The starting design is a 94-residue minibinder that lays two of its helices against the bacterial sulfurtransferase-like selenium metabolism protein YedF.

Target sequence: MNAKTMSAQGPTLLIRANCIGRGDDELGLNLMMNFIFHLTKAETVPETIILMNSGVTLASEGSEVLDELRELERRGTSVLVCGTCLNFFNIKDQLKAGHVSNMGEIATTLLDASKVITV

Starting binder: GEEEKDEKVDLELKLKISDRPRLLEKLRQLKKKYLEELENPDDIFIFLAFIRKVRRAIKARRQGIAEVKFEASSISKELKEIIEEVARRLKEAQ

A model of the two together, with the target as the first chain:
């Protein structure tokens, strides 16, 4: 039995933007960077991270959290990045972590997940 | 005992932008190195806020001098020393 096949305990994280919450944009960006860093310190990793809307920039060139996302991938996290969103921002060729996905795969992943946490 | 969080930092950092990709790479390396030395979540938040502010200042300048002012109070001696050391190493690498 390998850890990848038996990662039923890891939740799926749906990250809908490059910041956490509404209110102050600078704070929200710092909160997202802090949150992703702390994910790398947790004993278990998410099974899947889904990046949508401005959240796709977190996995793209220039992102302050590329090292953290790559560490999560190394530990077994699947990082799915909304292809339509990458095209909208014109950064598809700048993706540096994760894999390009589509809404069909994303919807199926969310429906099949045992636990989904929206950030 | 209480945590020793009676230090403050009032930093002005001026960086000559001559090789922006190299300086940004140096910043990334310093972030990774010193972030591993911090365990207190409050210190980590402040450190990452500092790193982000420096990164934004470097990215905003196409040439010339990038200026960063960073202030934090009620911080640990360890965090203050790390912030000052990162600033020093960036200055050396500019």
């Amino acid at each position: 039995m390998n850890a990848k096949t038996m990662s039923a305990q890891g939740p799926t994280l749906l990250i809908r933007a490059n910041c956490i919450g509404r209110g102050d944009d600078e704070l929200g960006l710092n909160l997202m960077m802090n949150f992703i860093f702390h994910l790398t310190k947790a004993e278990t990793v998410p099974e899947t991270i889904i990046l949508m809307n401005s959240g796709v920039t977190l996995a793209s060139e220039g992102s302050e959290v590329l090292d953290e996302l790559r560490e999560l991938e190394r530990r077994g996290t699947s990082v799915l990045v909304c292809g339509t969103c990458l095209n909208f921002f014109n950064i598809k060729d700048q993706l540096k972590a994760g894999h390009v996905s589509n809404m069909g795969e994303i919807a199926t992943t969310l429906l099949d997940a045992s636990k989904v946490i929206t950030v | 005992g209480e945590e020793e969080k009676d230090e403050k930092v009032d930093l002005e950092l001026k960086l000559k932008i001559s090789d922006r990709p190299r300086l940004l790479e140096k910043l990334r390396q310093l972030k990774k190195k010193y972030l591993e030395e911090l365990e207190n979540p409050d210190d980590i938040f402040i450190f990452l806020a500092f790193i982000r502010k420096v990164r934004r200042a470097i990215k905003a300048r196409r040439q010339g001098i990038a200026e960063v002012k960073f202030e934090a109070s009620s911080i640990s001696k360890e965090l203050k020393e790390i912030i000052e050391e990162v600033a020093r190493r960036l200055k050396e690498a500019q």

Every structure and verdict here comes from calculation, with nothing measured at the bench.

The binder's helix 2 runs along a helix of the target. Binder P41 meets target H38, I44 meets F37, F45 lies across L27, N30 and N34, and L48 covers M33, N34 and F37. Further along, binder R52 rests against target L29 and E64, while R55 reaches the loop holding G62 and E64. From helix 1, binder L35 touches target F37, and R28 and K31 form salt bridges with target D67 and E68, respectively.

Each trial makes one or more swaps in the incumbent, the best design so far, and is judged against it.

## Trial 1: Position 44

What does I44→L do in the binder's helix 2? It is predicted to be deleterious. I44 sits against the ring of target F37, and with leucine the model cannot settle on a placement for the binder. The two side chains are equally large and similarly oily but branch at different carbons, so shape may be what matters here.

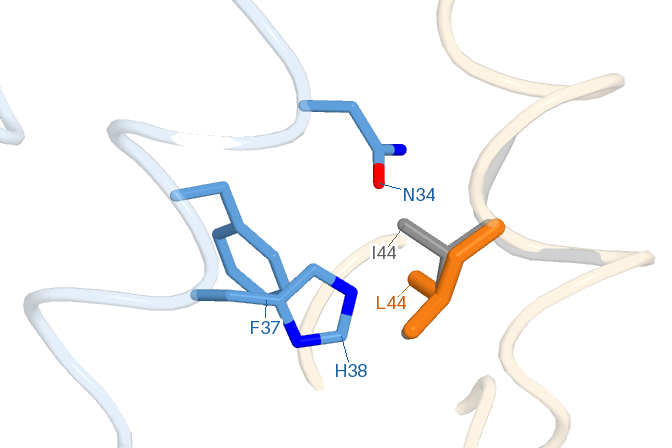
Binder I44→L beside target N34, F37 and H38, with the old side chain in gray, the new one in orange and target residues in blue. These views use one predicted model apiece and draw its polar contacts as dashes; only those that persist from model to model count as bonds in the text.

## Trial 2: Positions 35 and 45

How does the binder fare with L35→F in helix 1 and F45→Y in helix 2? The calculation strongly disfavors the pair. In the incumbent, L35 touches target F37 and F45 spans target L27, N30 and N34, but the variant has no reliable docked structure. A bulky ring at 35 could crowd the interface, or the hydroxyl at 45 could lack a partner. This trial cannot tell them apart.

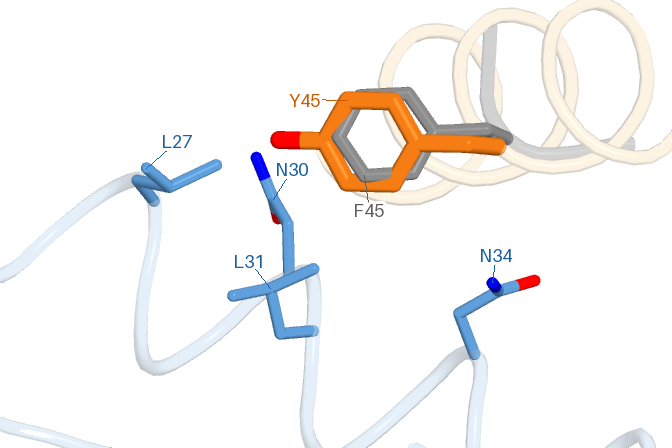
Binder F45→Y with target L27, N30, L31 and N34.

## Trial 3: Position 48

What happens with L48→Y in the binder's helix 2? The swap is predicted to be neutral, and the incumbent stays. Tyrosine keeps leucine's contacts with target M33 and F37, gives up N34 and hydrogen-bonds to E68. Binder F45 gains a contact with target L31 and a backbone hydrogen bond to N34, while binder R55 loses its bond to target G62. There is room for a larger residue, though the gains and losses seem to cancel.

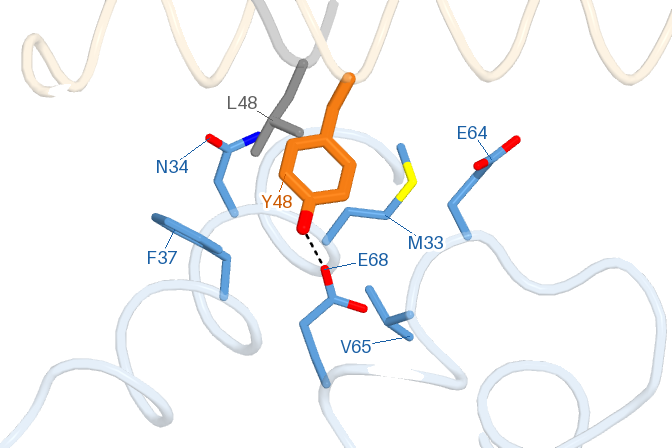
Binder L48→Y among target M33, N34, F37, E64, V65 and E68.

## Trial 4: Positions 28, 35 and 55

How do R28→K, L35→M and R55→P act together in the binder? They are predicted to be highly deleterious. The model no longer places the binder with any certainty, leaving in doubt R28's salt bridge to target D67, L35's contact with F37 and R55's hold on G62 and E64. Proline is a natural suspect because it interrupts a helix's backbone hydrogen bonding, but the other swaps may contribute.

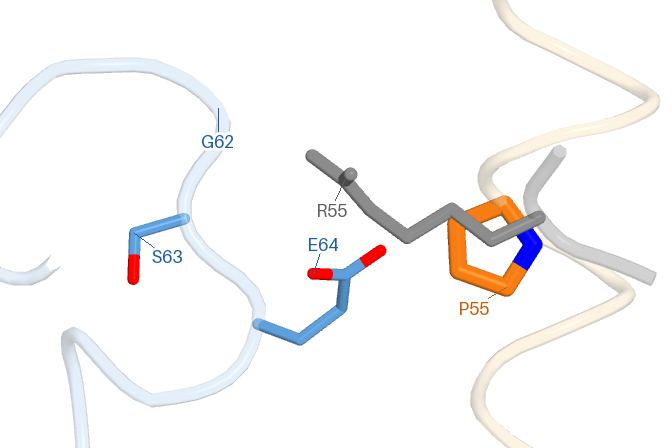
Binder R55→P next to target G62, S63 and E64.

## Trial 5: Position 45

What comes of F45→I in the binder's helix 2? The calculation disfavors it by a wide margin. Phenylalanine spreads a flat face over target L27, N30 and N34, and with isoleucine no dependable complex emerges. Being hydrophobic is apparently not enough: a short, branched side chain probably cannot cover the same surface.

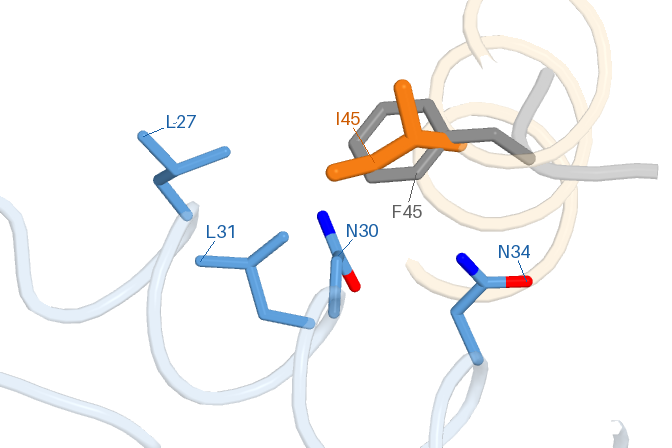
Binder F45→I facing target L27, N30, L31 and N34.

## Trial 6: Positions 55 and 59

What is the effect of R55→L with K59→R, both in the binder's helix 2? The pair is predicted to be beneficial and becomes the incumbent. Leucine gives up the hydrogen bond to the backbone of target G62 and the salt bridge to E64, though it still leans on E64. Binder R59 settles against G62, which lysine only grazed. That closer fit may offset the lost polar bonds, but neither swap is tested alone.

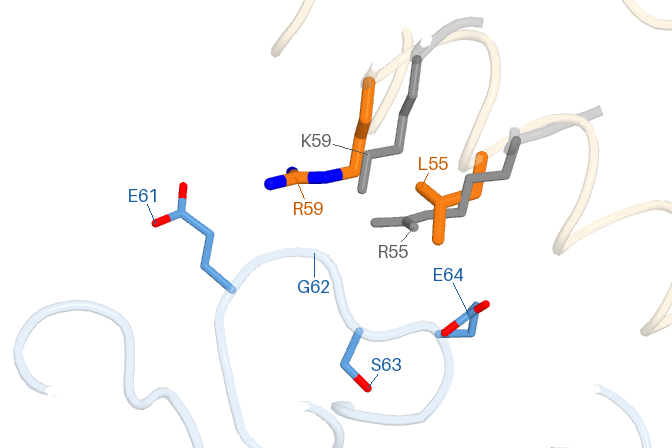
Binder R55→L and K59→R alongside target E61, G62, S63 and E64.

## Trial 7: Position 32

How does K32→L in the binder's helix 1 compare? It is predicted to be neutral and is not kept. Lysine has no lasting contact with the target, and leucine only brushes target D67. An oily side chain has little to offer a carboxylate at the rim of the interface.

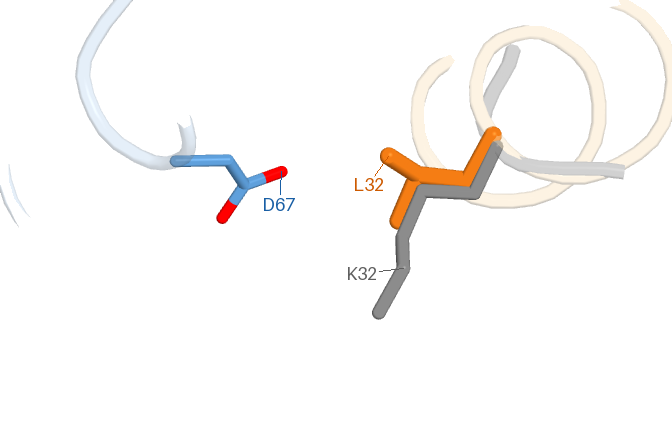
Binder K32→L near target D67.

## Trial 8: Position 31

What follows from K31→P in the binder's helix 1? The swap is heavily disfavored by the calculation. K31 hydrogen-bonds to the backbone of target E64 and pairs its charge with E68, whereas the proline variant cannot be positioned reliably. Proline can make neither side-chain interaction and may also bend the helix, so lost contacts and a disturbed fold are both plausible causes.

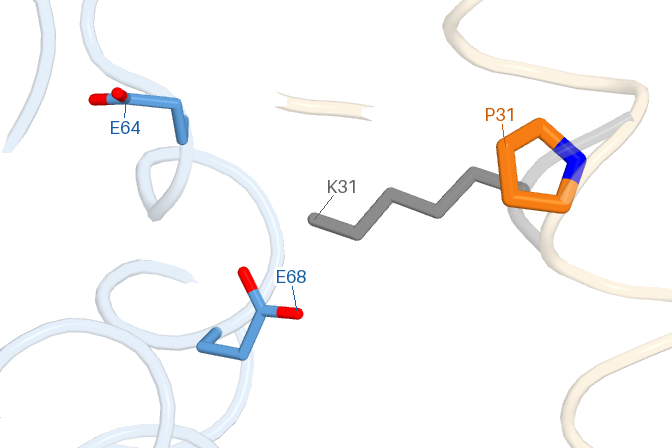
Binder K31→P, with the variant laid onto the earlier design's pose, beside target E64 and E68.

## Trial 9: Positions 35, 49 and 55

What do L35→A, A49→V and L55→R bring to the binder? The calculation favors the set, and all three carry forward. Alanine still touches target F37, valine rests on target N30 where A49 hardly reached, and the restored R55 again hydrogen-bonds to the backbone of target G62.

Elsewhere, the backbone of binder L38 gains a hydrogen bond to target K41, while binder L48 loses touch with target N34 and R59 with G62. Trimming one side chain and enlarging another may let the helices seat better, but the credit belongs to the combination.

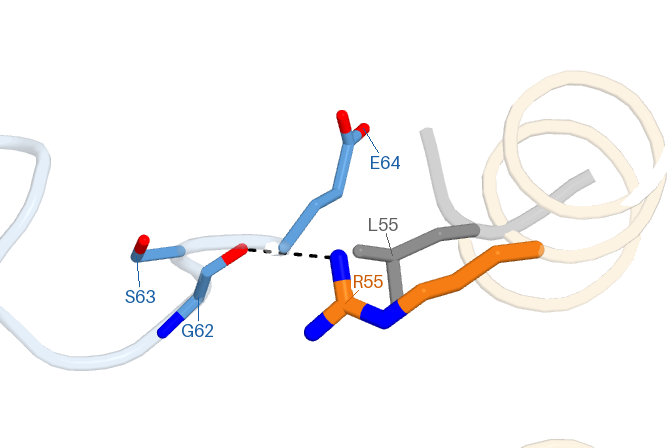
Binder L55→R by target G62, S63 and E64.

## Trial 10: Position 48

How does the binder respond to L48→A? This swap is predicted to be severely deleterious. L48 lies against target M33 and F37, and with alanine the predicted arrangement becomes uncertain. A methyl group probably leaves a gap in this hydrophobic patch, which both leucine and tyrosine are long enough to reach.

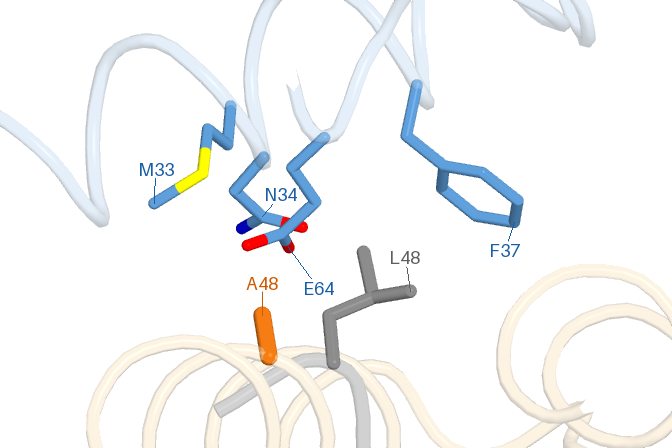
Binder L48→A with target M33, N34, F37 and E64.

## Trial 11: Positions 45 and 48

What if F45→L and L48→F exchange two side chains in the binder's helix 2? The calculation strongly disfavors the exchange. In the incumbent, F45 covers target N30 and N34 and L48 covers M33 and F37, but the variant yields no trustworthy complex. Since tyrosine is tolerated at 48 and isoleucine is not at 45, losing the ring at 45 is the likelier cause, though that remains an inference.

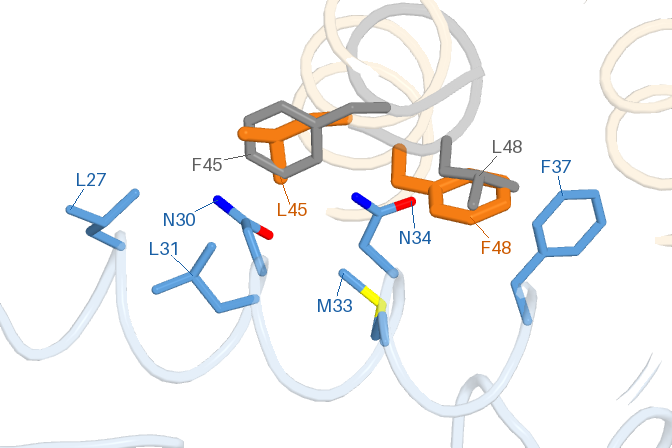
Binder F45→L and L48→F amid target L27, N30, L31, M33, N34 and F37.

## Trial 12: Positions 28 and 48

Where do R28→H and L48→V leave the binder? Together they are predicted to be very deleterious, and the docking becomes unreliable. Histidine is shorter than arginine and mostly uncharged, a poor substitute in the salt bridge to target D67. Valine has less reach than leucine toward target M33 and F37, echoing the alanine trial. Either swap could account for the drop.

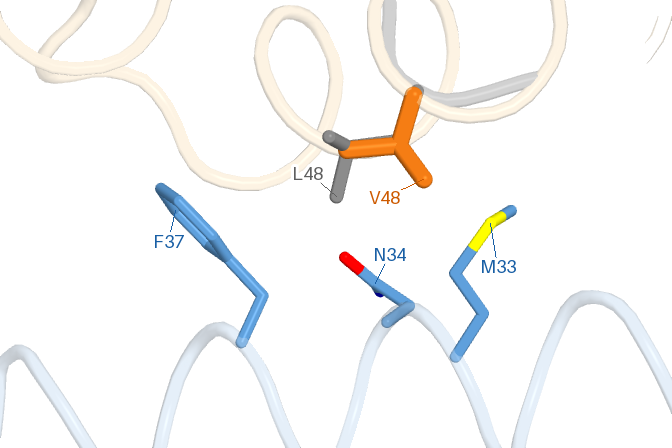
Binder L48→V, with the variant laid onto the earlier design's pose, near target M33, N34 and F37.

## Trial 13: Position 78

What does E78→Q do in the binder's helix 3? The prediction is neutral, so the incumbent stands. Neither glutamate nor glutamine makes a consistent contact with the target, and removing a charge this far from the interface seems to matter little.

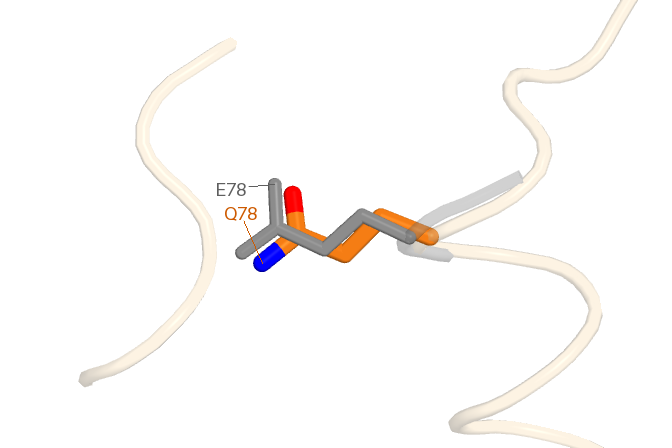
Binder E78→Q, with no target residue close enough to be drawn.

## Trial 14: Position 36

How does E36→K in the binder's helix 1 turn out? It too is predicted to be neutral and is left behind. Neither side chain engages the target steadily. The hydrogen bond from the backbone of binder L38 to target K41 disappears at no evident net cost, which suggests it is dispensable.

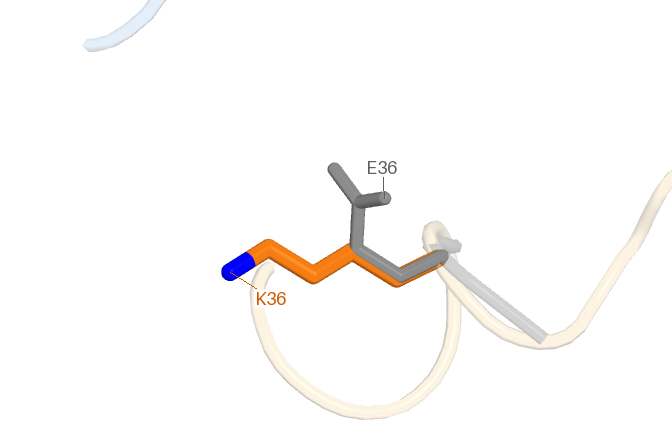
Binder E36→K, with no target residue near enough to appear.

## Trial 15: Position 55

What is the result of R55→K in the binder's helix 2? The calculation disfavors it. Like arginine, lysine lies against target E64 and hydrogen-bonds to the backbone of G62. It even adds a bond to the backbone of S63 and a salt bridge with E64. The contacts do not explain this result, a reminder that extra polar bonds need not improve predicted binding.

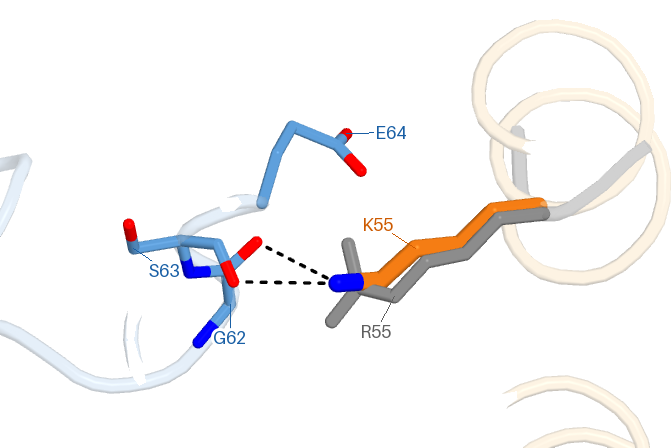
Binder R55→K against target G62, S63 and E64.

## Trial 16: Positions 35, 52 and 55

How do A35→S, R52→I and R55→Y play out in the binder? The trio is predicted to be sharply deleterious, with no convincing bound structure. In the incumbent, R52 forms salt bridges with target E26 and E64, hydrogen-bonds to N30 and lies along L29 and M33. Isoleucine cannot supply the polar part of that network. The hydroxyl placed beside target F37 and the loss of R55 at the target's loop may also matter.

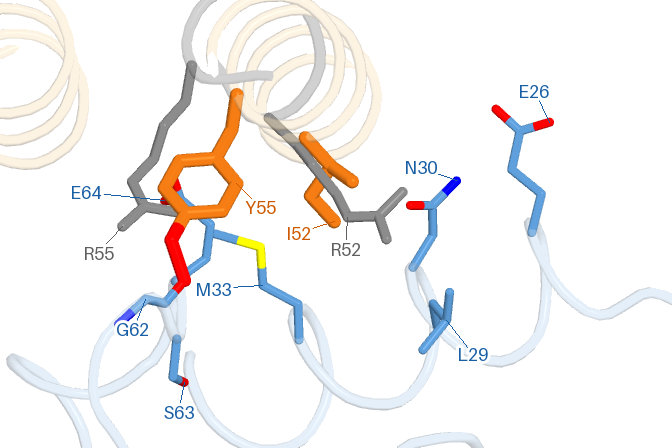
Binder R52→I and R55→Y with target E26, L29, N30, M33, G62, S63 and E64.

## Trial 17: Positions 31, 52 and 55

What happens when the binder takes K31→N, R52→Q and R55→S? The calculation disfavors this set by a large margin and cannot dock it with confidence. Each swap replaces a long, positive side chain with a shorter, uncharged one. They can still hydrogen-bond, but cannot form the salt bridges of K31 to target E68 or R52 to target E26 and E64. Charge and reach probably both count, though no single swap can be blamed.

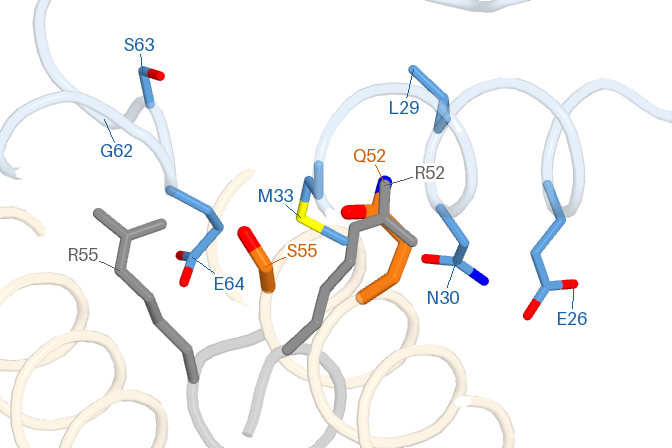
Binder R52→Q and R55→S near target E26, L29, N30, M33, G62, S63 and E64.

## Trial 18: Position 36

What does E36→Y offer in the binder's helix 1? It is predicted to be beneficial, and this variant takes over as the incumbent. Where glutamate made no lasting contact, tyrosine rests against target F37 and K41 and hydrogen-bonds to T40. Lysine at this position changed little, so the gain likely comes from the new ring and its hydroxyl rather than from simply removing a negative charge.

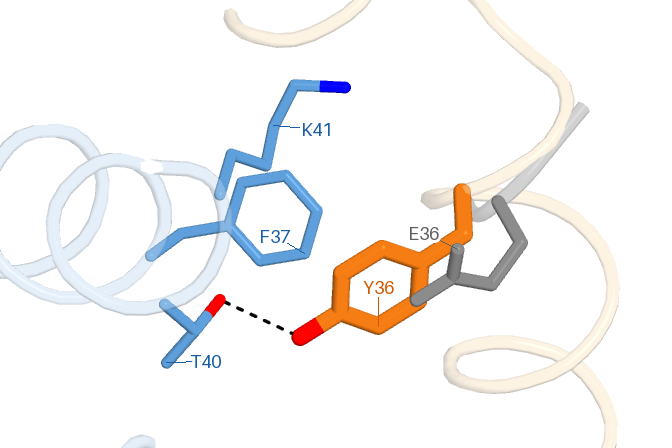
Binder E36→Y beside target F37, T40 and K41.

## Trial 19: Positions 56 and 58

How do R56→Q and I58→L in the binder's helix 2 compare? They are predicted to be neutral and are not adopted. R56 forms a salt bridge with target E26, which glutamine only skims, and position 58 stays clear of the target either way. Binder R52 also loses its salt bridge to target E64. These particular charge pairs appear to be expendable.

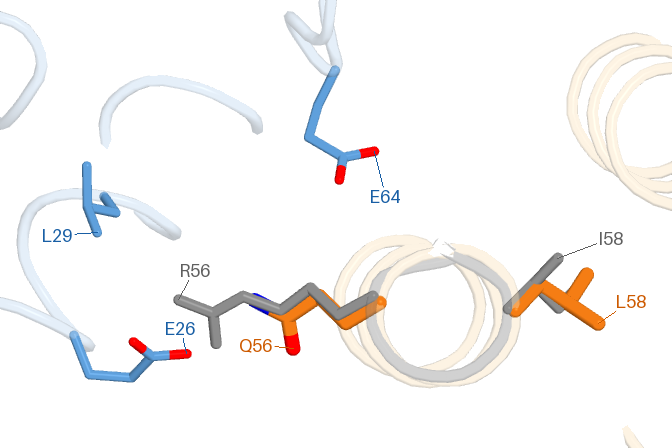
Binder R56→Q and I58→L with target E26, L29 and E64.

## What YedF wants from a binder

The best design is the one from trial 18. It differs from the start by L35→A, E36→Y, A49→V and K59→R, and the calculation favors it by a wide margin, with a confidently modelled interface.

Final binder: GEEEKDEKVDLELKLKISDRPRLLEKLRQLKKKYAYELENPDDIFIFLVFIRKVRRAIRARRQGIAEVKFEASSISKELKEIIEEVARRLKEAQ

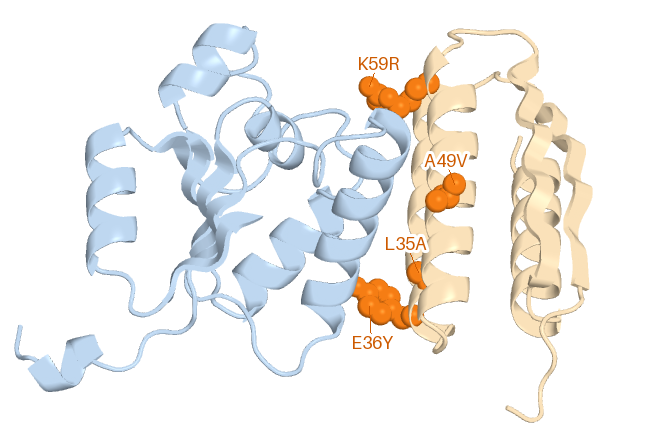
The final complex, with the target in pale blue, the binder in pale orange and side chains that differ from the start as orange spheres.

The predictions favor close-fitting hydrophobic side chains along the target helix from N30 to K41. On the binder, that means isoleucine over leucine at 44, phenylalanine at 45, and leucine or the larger tyrosine at 48 to reach target M33 and F37. Tyrosine at 36 extends this cover and bonds to target T40. A small residue at 35 and valine at 49 suit the final arrangement, though they are favored only as part of a set.

Toward the target's acidic side, the predictions favor keeping long, positive side chains: binder R28 at D67, K31 at E68, and R52 between E26 and E64. The evidence for these comes from combined swaps or a proline, so their separate contributions are uncertain. At binder position 55, beside the target's G62 loop, arginine is preferred to lysine, though leucine also appears in a favored design. The swaps tried at binder positions 32, 56, 58 and 78 make little difference.

The calculation argues against prolines in the contacting helices, losing the ring at 45, shrinking 48, and removing several positive charges at once. Even a swap that looks conservative, or one that adds hydrogen bonds, can weaken predicted binding.